Interviewer: A loop arginine on the target meets an aspartate, a serine and a leucine from the starting nanobody. That target is a HAD family hydrolase from Saccharopolyspora.

Its sequence is: MPDDEFAALVQEEADGSPPRVFALVEEYGQREDCEIFAWGLEFGKRAAVFDLDGTLFARCASADGAHALFSRIRNVRLAWPSAAAPQPRG

The nanobody starts as: QVQLQESGGGLVQAGGSLRLSCAVSGSSVSFFIMDWYRQAPGKQRELVASLFTSGIIRYADSVKGRFTITRDNAKNTVYLQMNSLKPEDTAVYYCHAVSILLGDESELFQYWGQGTQVTVSS

Predicted structure:
Amino acid sequence: MPDDEFAALVQEEADGSPPRVFALVEEYGQREDCEIFAWGLEFGKRAAVFDLDGTLFARCASADGAHALFSRIRNVRLAWPSAAAPQPRG
Amino acid sequence: QVQLQESGGGLVQAGGSLRLSCAVSGSSVSFFIMDWYRQAPGKQRELVASLFTSGIIRYADSVKGRFTITRDNAKNTVYLQMNSLKPEDTAVYYCHAVSILLGDESELFQYWGQGTQVTVSS
């Protein structure tokens, strides 16, 4: 298989079912301001939550589970970042 | 048994400084996210400062540049240095600790101190 055809297969595999990035966003006041509390990755059956420095905070079954866990200590909302525009290969 | 004991509150004139202490017993302070909250009369309790286990620090906008949270692992104590105090800083200040146990699914535990009064006179 030519290298360029194989590179396309590699990209297709990565694009198939990637884990989803989520954020736990802390709300201040009554919808007055907000700030990222933590980031997460949701795989099919698991989620991992990281602090802003990339250190593992928690393991959960899902992003919803992560939201429920951290809602016990902070006023957080679950948000899913919009897809970034594709970057040119380079 | 994890316990938190605040100290260092009191009466101070506007523009003055205070240092609050939170002594942790029953576990190492380094295992916790350590927070300071405050609650003024008639207001909801609000987060003032947070020190994550990684060392990341976050402050409420109203105290940035005036307050500093620090941790002394040898004394098992967290501090809140409060400078340039304003009457609006008058509140009961609470120490708060959070631990997260990394199992297959994490468990979260939290602990509160009894609070210490800070009164800033004009």
């Amino acid at each position: 298989m030519p290298d360029d055809e194989f590179a396309a297969l590699v990209q297709e595999e990565a694009d198939g079912s990637p884990p989803r990035v989520f954020a736990l966003v802390e709300e201040y006041g009554q919808r007055e301001d907000c700030e990222i509390f933590a980031w997460g990755l949701e795989f099919g059956k698991r989620a991992a939550v990281f602090d802003l420095d990339g250190t593992l905070f928690a393991r959960c079954a899902s992003a919803d589970g992560a939201h429920a866990l951290f809602s016990r200590i902070r006023n957080v909302r679950l948000a899913w970042p919009s897809a970034a525009a594709p970057q040119p290969r380079g | 048994q994890v316990q938190l004991q605040e100290s260092g509150g009191g009466l101070v004139q506007a523009g003055g400084s205070l240092r609050l202490s939170c002594a942790v017993s029953g576990s190492s302070v380094s295992f916790f996210i350590m927070d300071w909250y405050r609650q003024a009369p008639g207001k909801q309790r609000e987060l003032v400062a947070s020190l994550f286990t990684s060392g990341i620090i976050r402050y409420a906008d109203s105290v940035k540049g005036r307050f500093t949270i620090t941790r002394d692992n040898a004394k098992n104590t967290v501090y809140l240095q409060m400078n340039s105090l304003k009457p609006e800083d008058t509140a009961v200040y609470y120490c708060h600790a959070v631990s997260i146990l990394l199992g297959d699914e994490s468990e979260l535990f939290q602990y509160w101190g009894q609070g210490t009064q800070v009164t800033v006179s004009s």

How should I read the results?

Designer: Every structure and binding outcome here is a prediction, with no affinity measurement behind it. Substitutions are all in the binder, and numbering runs sequentially along each chain, without an antibody scheme.

Interviewer: What does Ile33Leu do in CDR1?

Designer: It is predicted to strengthen binding, and it is carried forward. Isoleucine rests against the target's Phe57, whereas leucine only grazes the target's Ile73 and Arg74. These contacts don't explain the gain.

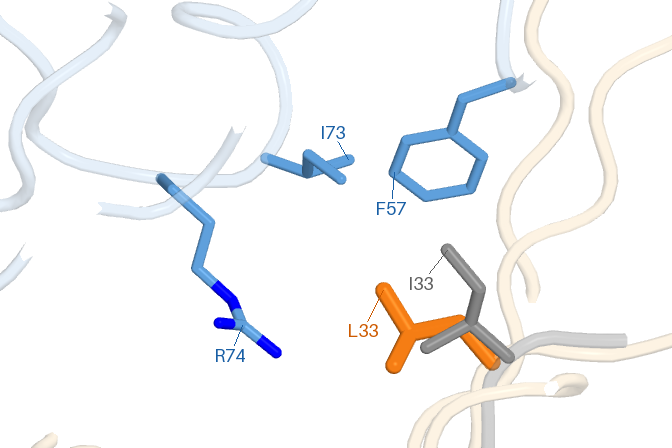
Ile33Leu, with the old side chain gray, the new one orange, and target Phe57, Ile73 and Arg74 blue. Only one of the repeated predictions is pictured each time, with dashes for its possible hydrogen bonds; a bond that most other predictions lack is treated as absent in the text.

Interviewer: And Asp35Ser, also in CDR1?

Designer: Predicted binding is about the same, so aspartate stays. Its salt bridge to the target's Arg74 becomes a hydrogen bond, suggesting that a neutral polar partner can serve here.

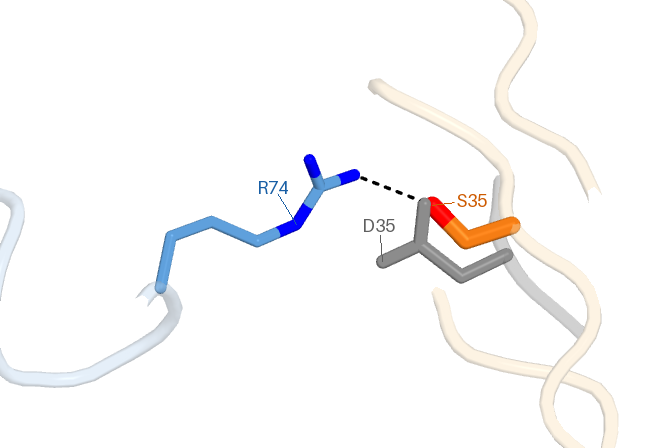
Asp35Ser beside target Arg74.

Interviewer: What about Ser50Trp and Phe52Tyr in CDR2, with Leu102Met in CDR3?

Designer: Together they are predicted to weaken binding and are dropped. Trp50 trades a hydrogen bond to target Arg74 for packing against it and target Tyr28. Tyr52 hydrogen-bonds to the backbone of target Phe37, where phenylalanine packs against that residue. Met102 spreads along target Leu56 to Arg59. No single substitution can be blamed.

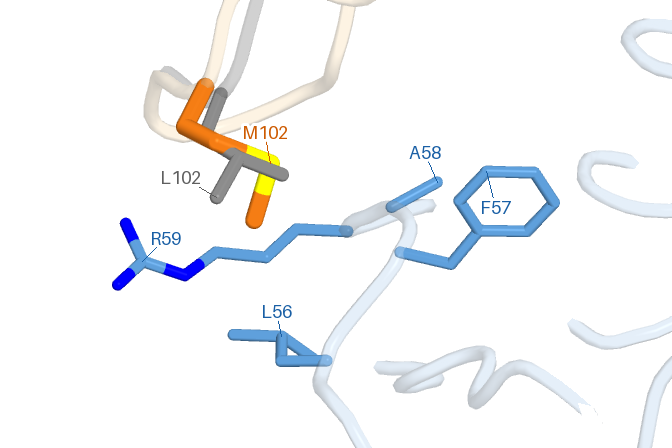
Leu102Met with target Leu56, Phe57, Ala58 and Arg59.

Interviewer: How does Asp104Leu fare in CDR3?

Designer: It leaves predicted binding essentially unchanged and isn't kept. Either residue hydrogen-bonds to the target's Arg46 through its own backbone, which may be why the side chain matters little.

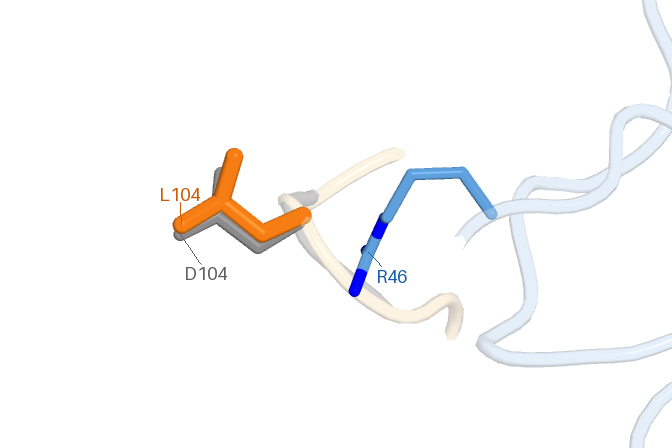
Asp104Leu beside target Arg46.

Interviewer: And Ser50Asp?

Designer: No real change in binding is predicted, so serine remains. Aspartate forms a salt bridge with target Arg74 in place of a hydrogen bond, but sits near the target's negative Glu26. Attraction and repulsion may cancel. The binder's Arg58 also switches its salt bridge from target Glu35 to Glu26.

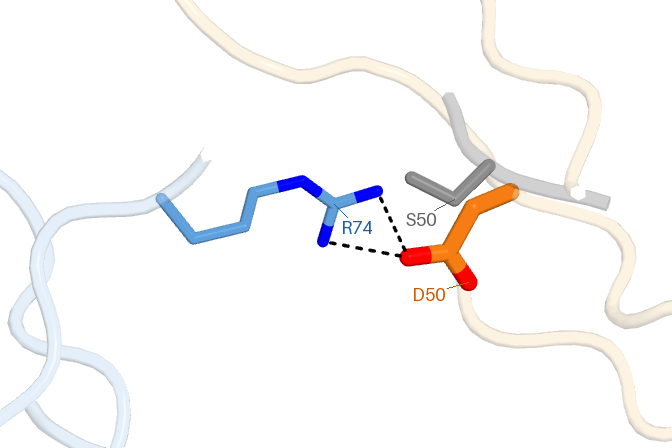
Ser50Asp with target Arg74.

Interviewer: What happens with Leu108Glu in CDR3?

Designer: It is predicted to weaken binding greatly and is discarded. Leucine lies against Leu69, Arg72 and Ile73 on a target helix, with a backbone hydrogen bond to that arginine. Glutamate holds no lasting contact, probably because its charge suits this largely nonpolar patch poorly.

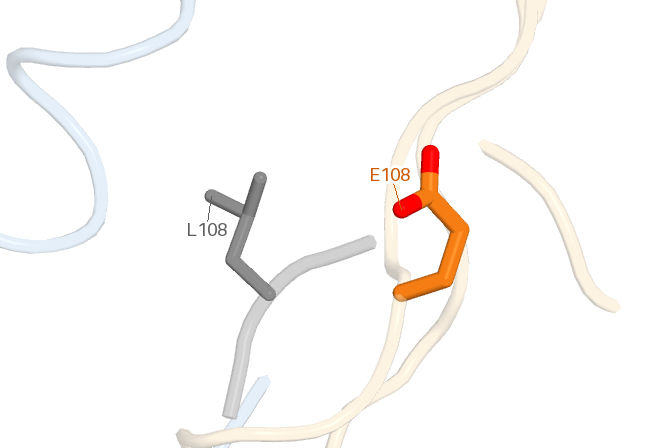
Leu108Glu, with the old binder laid onto the new pose and no target residue near enough to draw.

Interviewer: And Asp104Val?

Designer: Modelled binding holds level, and aspartate stays. The backbone hydrogen bond to target Arg46 survives with valine, as it does with leucine.

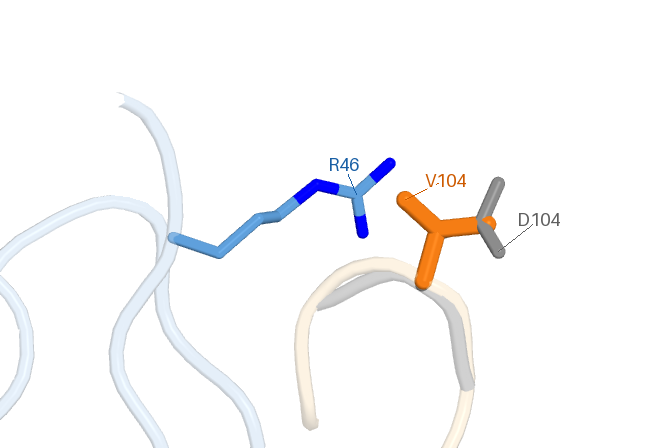
Asp104Val beside target Arg46.

Interviewer: What about Ser28Pro in CDR1, with Phe52Trp and Thr53Pro in CDR2?

Designer: This design is predicted to strengthen binding, and all three join Leu33 in the best design so far. The larger Trp52 keeps the packing on target Phe37 and Phe57 and reaches target Asp51. Pro53 settles against Phe57, where threonine has no stable contact, and the binder's Leu33 now meets that ring too. Position 28 makes no steady contact either way. Fuller coverage of the aromatic patch may explain the gain, though no substitution is isolated.

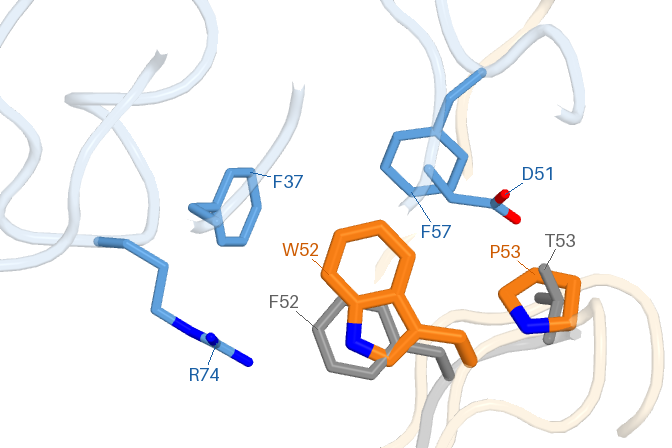
Phe52Trp and Thr53Pro with target Phe37, Asp51, Phe57 and Arg74.

Interviewer: What does Asp104Leu do on this background?

Designer: Predicted binding again hardly moves, and it is left out. Aspartate only brushes target Arg59, and leucine brushes that residue and target Arg46.

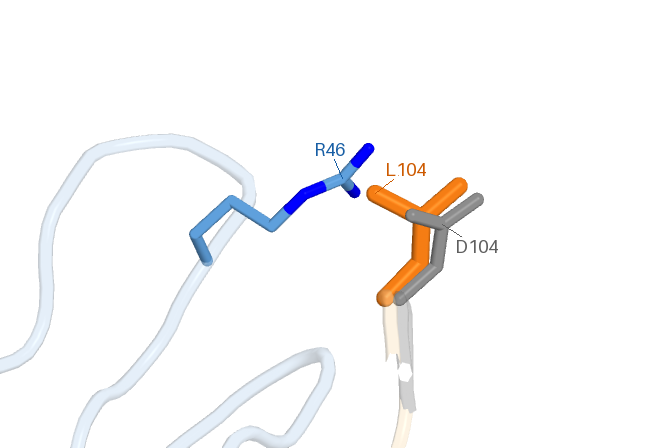
Asp104Leu with target Arg46.

Interviewer: And Leu33Ala, with Val98Gly and Ser106Asn in CDR3?

Designer: They are predicted to weaken binding sharply, so none is kept. Beforehand, Leu33 contacts target Phe57, Val98 contacts target Ile73, and Ser106 hydrogen-bonds to the backbone of target Arg59. Trimming two nonpolar side chains could cost packing, but the new design can't be placed reliably, so its contacts are unknown.

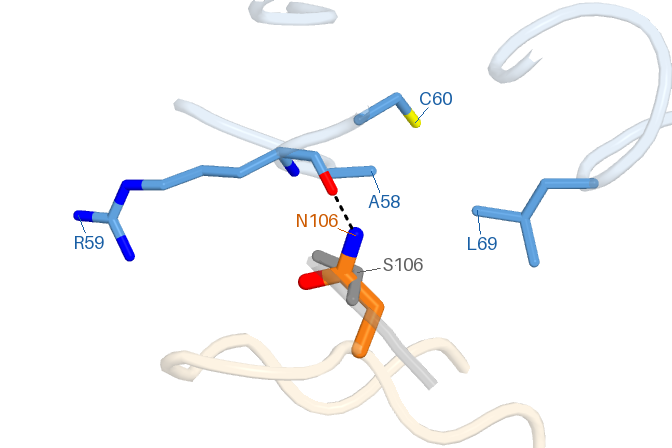
Ser106Asn with target Ala58, Arg59, Cys60 and Leu69.

Interviewer: How about Phe31Ser and Phe32Leu in CDR1, with Glu105Asn in CDR3?

Designer: Expected binding roughly matches the best design so far, which stands. Positions 31 and 32 have no steady target contact before or after. Asn105 replaces glancing contacts with hydrogen bonds to target Arg46 and the backbone of target Ala61. The binder's His96 and Ile100 lose some packing, perhaps offsetting that.

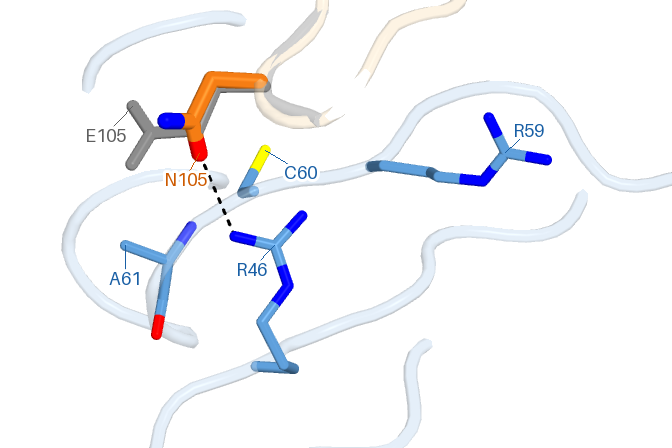
Glu105Asn with target Arg46, Arg59, Cys60 and Ala61.

Interviewer: And Phe31Ser with Asp104Leu and Glu105Asn?

Designer: The prediction is for similar binding, so they aren't adopted. Asn105 makes the same hydrogen bonds, Leu104 leans on target Arg46, and Ser31 has no steady partner. Extra contacts at this edge seem to add little.

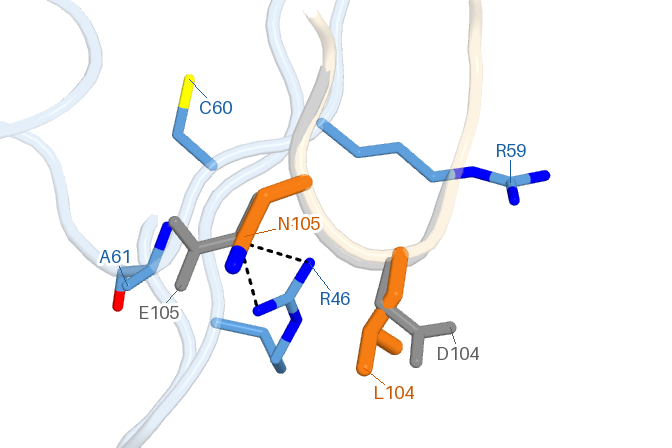
Glu105Asn and Asp104Leu with target Arg46, Arg59, Cys60 and Ala61.

Interviewer: What comes of Trp52Arg, Arg58Lys and Glu105Asp?

Designer: Binding is predicted to stay much the same, and none carries forward. Arg52 forms a salt bridge with target Asp51, and Asp105 with target Arg46. In CDR2, Lys58 preserves arginine's links to target Glu35 and Ile36. However, binder positions 33, 52 and 53 all stop packing against target Phe57, so the new charge pairs may only compensate.

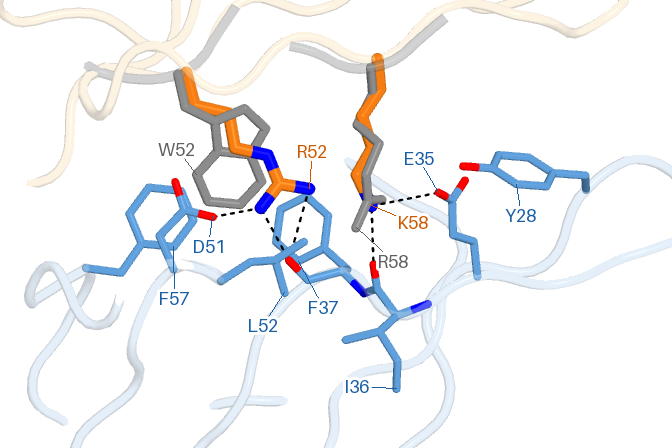
Trp52Arg and Arg58Lys with target residues including Glu35, Ile36, Phe37, Asp51 and Phe57.

Interviewer: And Leu33Ser, Trp52Phe and Ile56His?

Designer: That combination is predicted to weaken binding and is set aside. Positions 33, 52 and 53 again lose their packing on target Phe57, now without a salt bridge from position 52. In CDR2, His56 keeps target Leu52 but loses its neighbours Asp51 and Asp53. Reduced packing is a plausible shared cause.

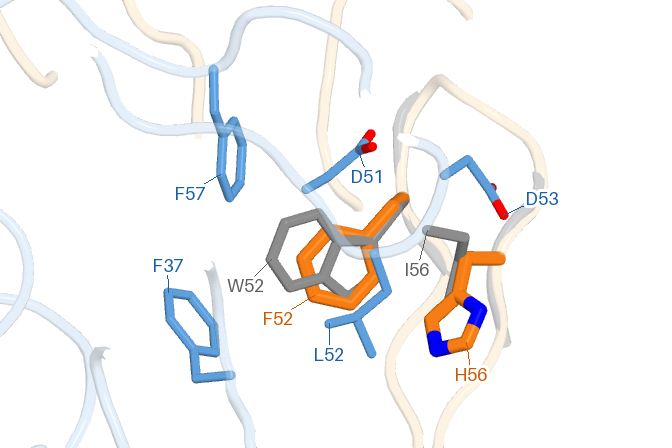
Trp52Phe and Ile56His with target Phe37, Asp51, Leu52, Asp53 and Phe57.

Interviewer: What does Ser50Val do?

Designer: It makes little difference to predicted binding, so serine stays. Valine loses the hydrogen bond and only skims target Arg74, suggesting that this bond is dispensable.

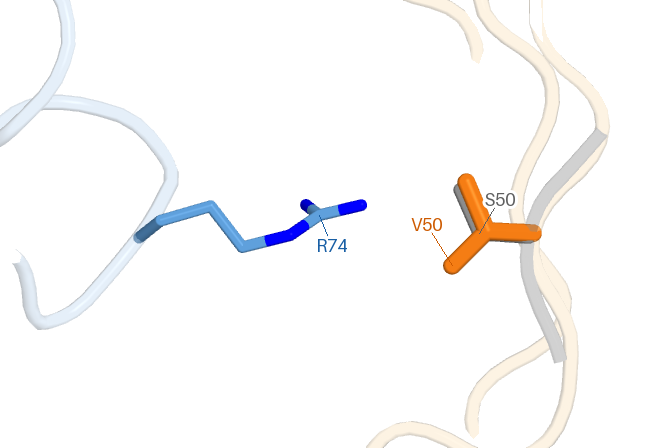
Ser50Val beside target Arg74.

Interviewer: And Ser54Ala in CDR2, with Val98Leu and Gly103Arg in CDR3?

Designer: The trio is predicted to weaken binding substantially and is dropped. Ala54 lacks the hydroxyl that bonds to target Asp51, and Arg103 loses glycine's backbone hydrogen bond to target Arg59. Leu98 still meets target Ile73, but the binder's Leu108 loses its hold on target Arg72. Added bulk may shift CDR3, although the individual effects can't be separated.

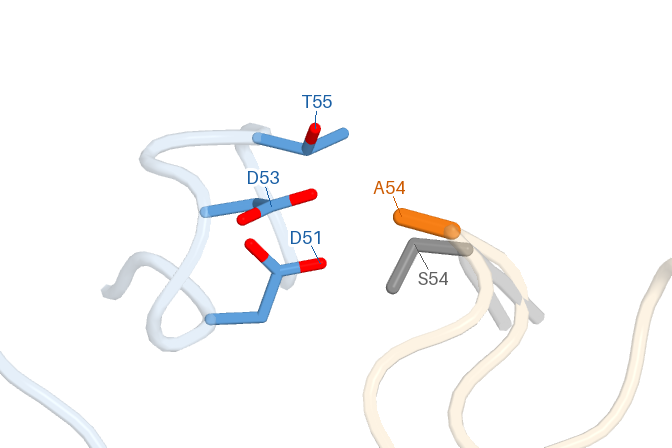
Ser54Ala with target Asp51, Asp53 and Thr55.

Interviewer: Which design is best overall?

Designer: The one carrying Ser28Pro, Ile33Leu, Phe52Trp and Thr53Pro. It is predicted to bind far more strongly than the start, with moderate confidence in the modelled interface.

Its sequence is: QVQLQESGGGLVQAGGSLRLSCAVSGSPVSFFLMDWYRQAPGKQRELVASLWPSGIIRYADSVKGRFTITRDNAKNTVYLQMNSLKPEDTAVYYCHAVSILLGDESELFQYWGQGTQVTVSS

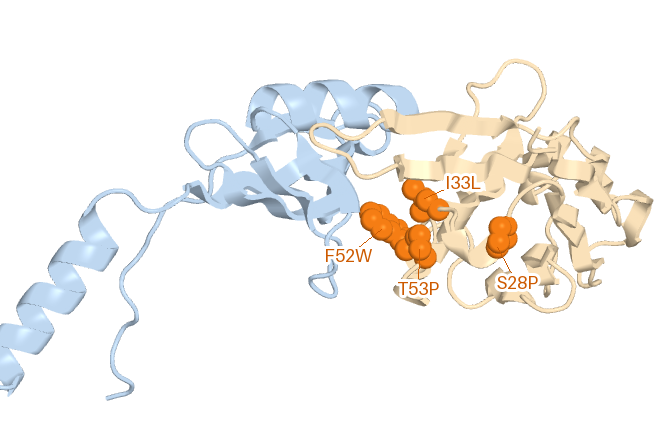
The whole final complex, with the target pale blue, the binder pale orange, and side chains that differ from the start as orange spheres.

Interviewer: What does this target want from a binder?

Designer: The predictions favor nonpolar cover on two patches. Around the target's Phe37 and Phe57, the binder supplies Leu33, a broad aromatic Trp52 and Pro53. Against the target helix from Leu69 to Ile73, it supplies Val98, Ile100 and Leu108, the last having the clearest individual evidence.

Polar contacts border these patches. Binder position 35 meets target Arg74 with aspartate or serine, Ser54 offers a hydroxyl to target Asp51, and a positive side chain at 58 pairs with target Glu35. The binder's small Gly103 and Ser106 hydrogen-bond to target Arg59. Binder position 50 accepts serine, aspartate or valine, while 31, 32, 104 and 105 appear tolerant.

The predictions argue against a negative charge at binder position 108. Less certainly, because those substitutions come in groups, they also disfavor shrinking Leu33, replacing Val98, and adding bulk at 50 or 103.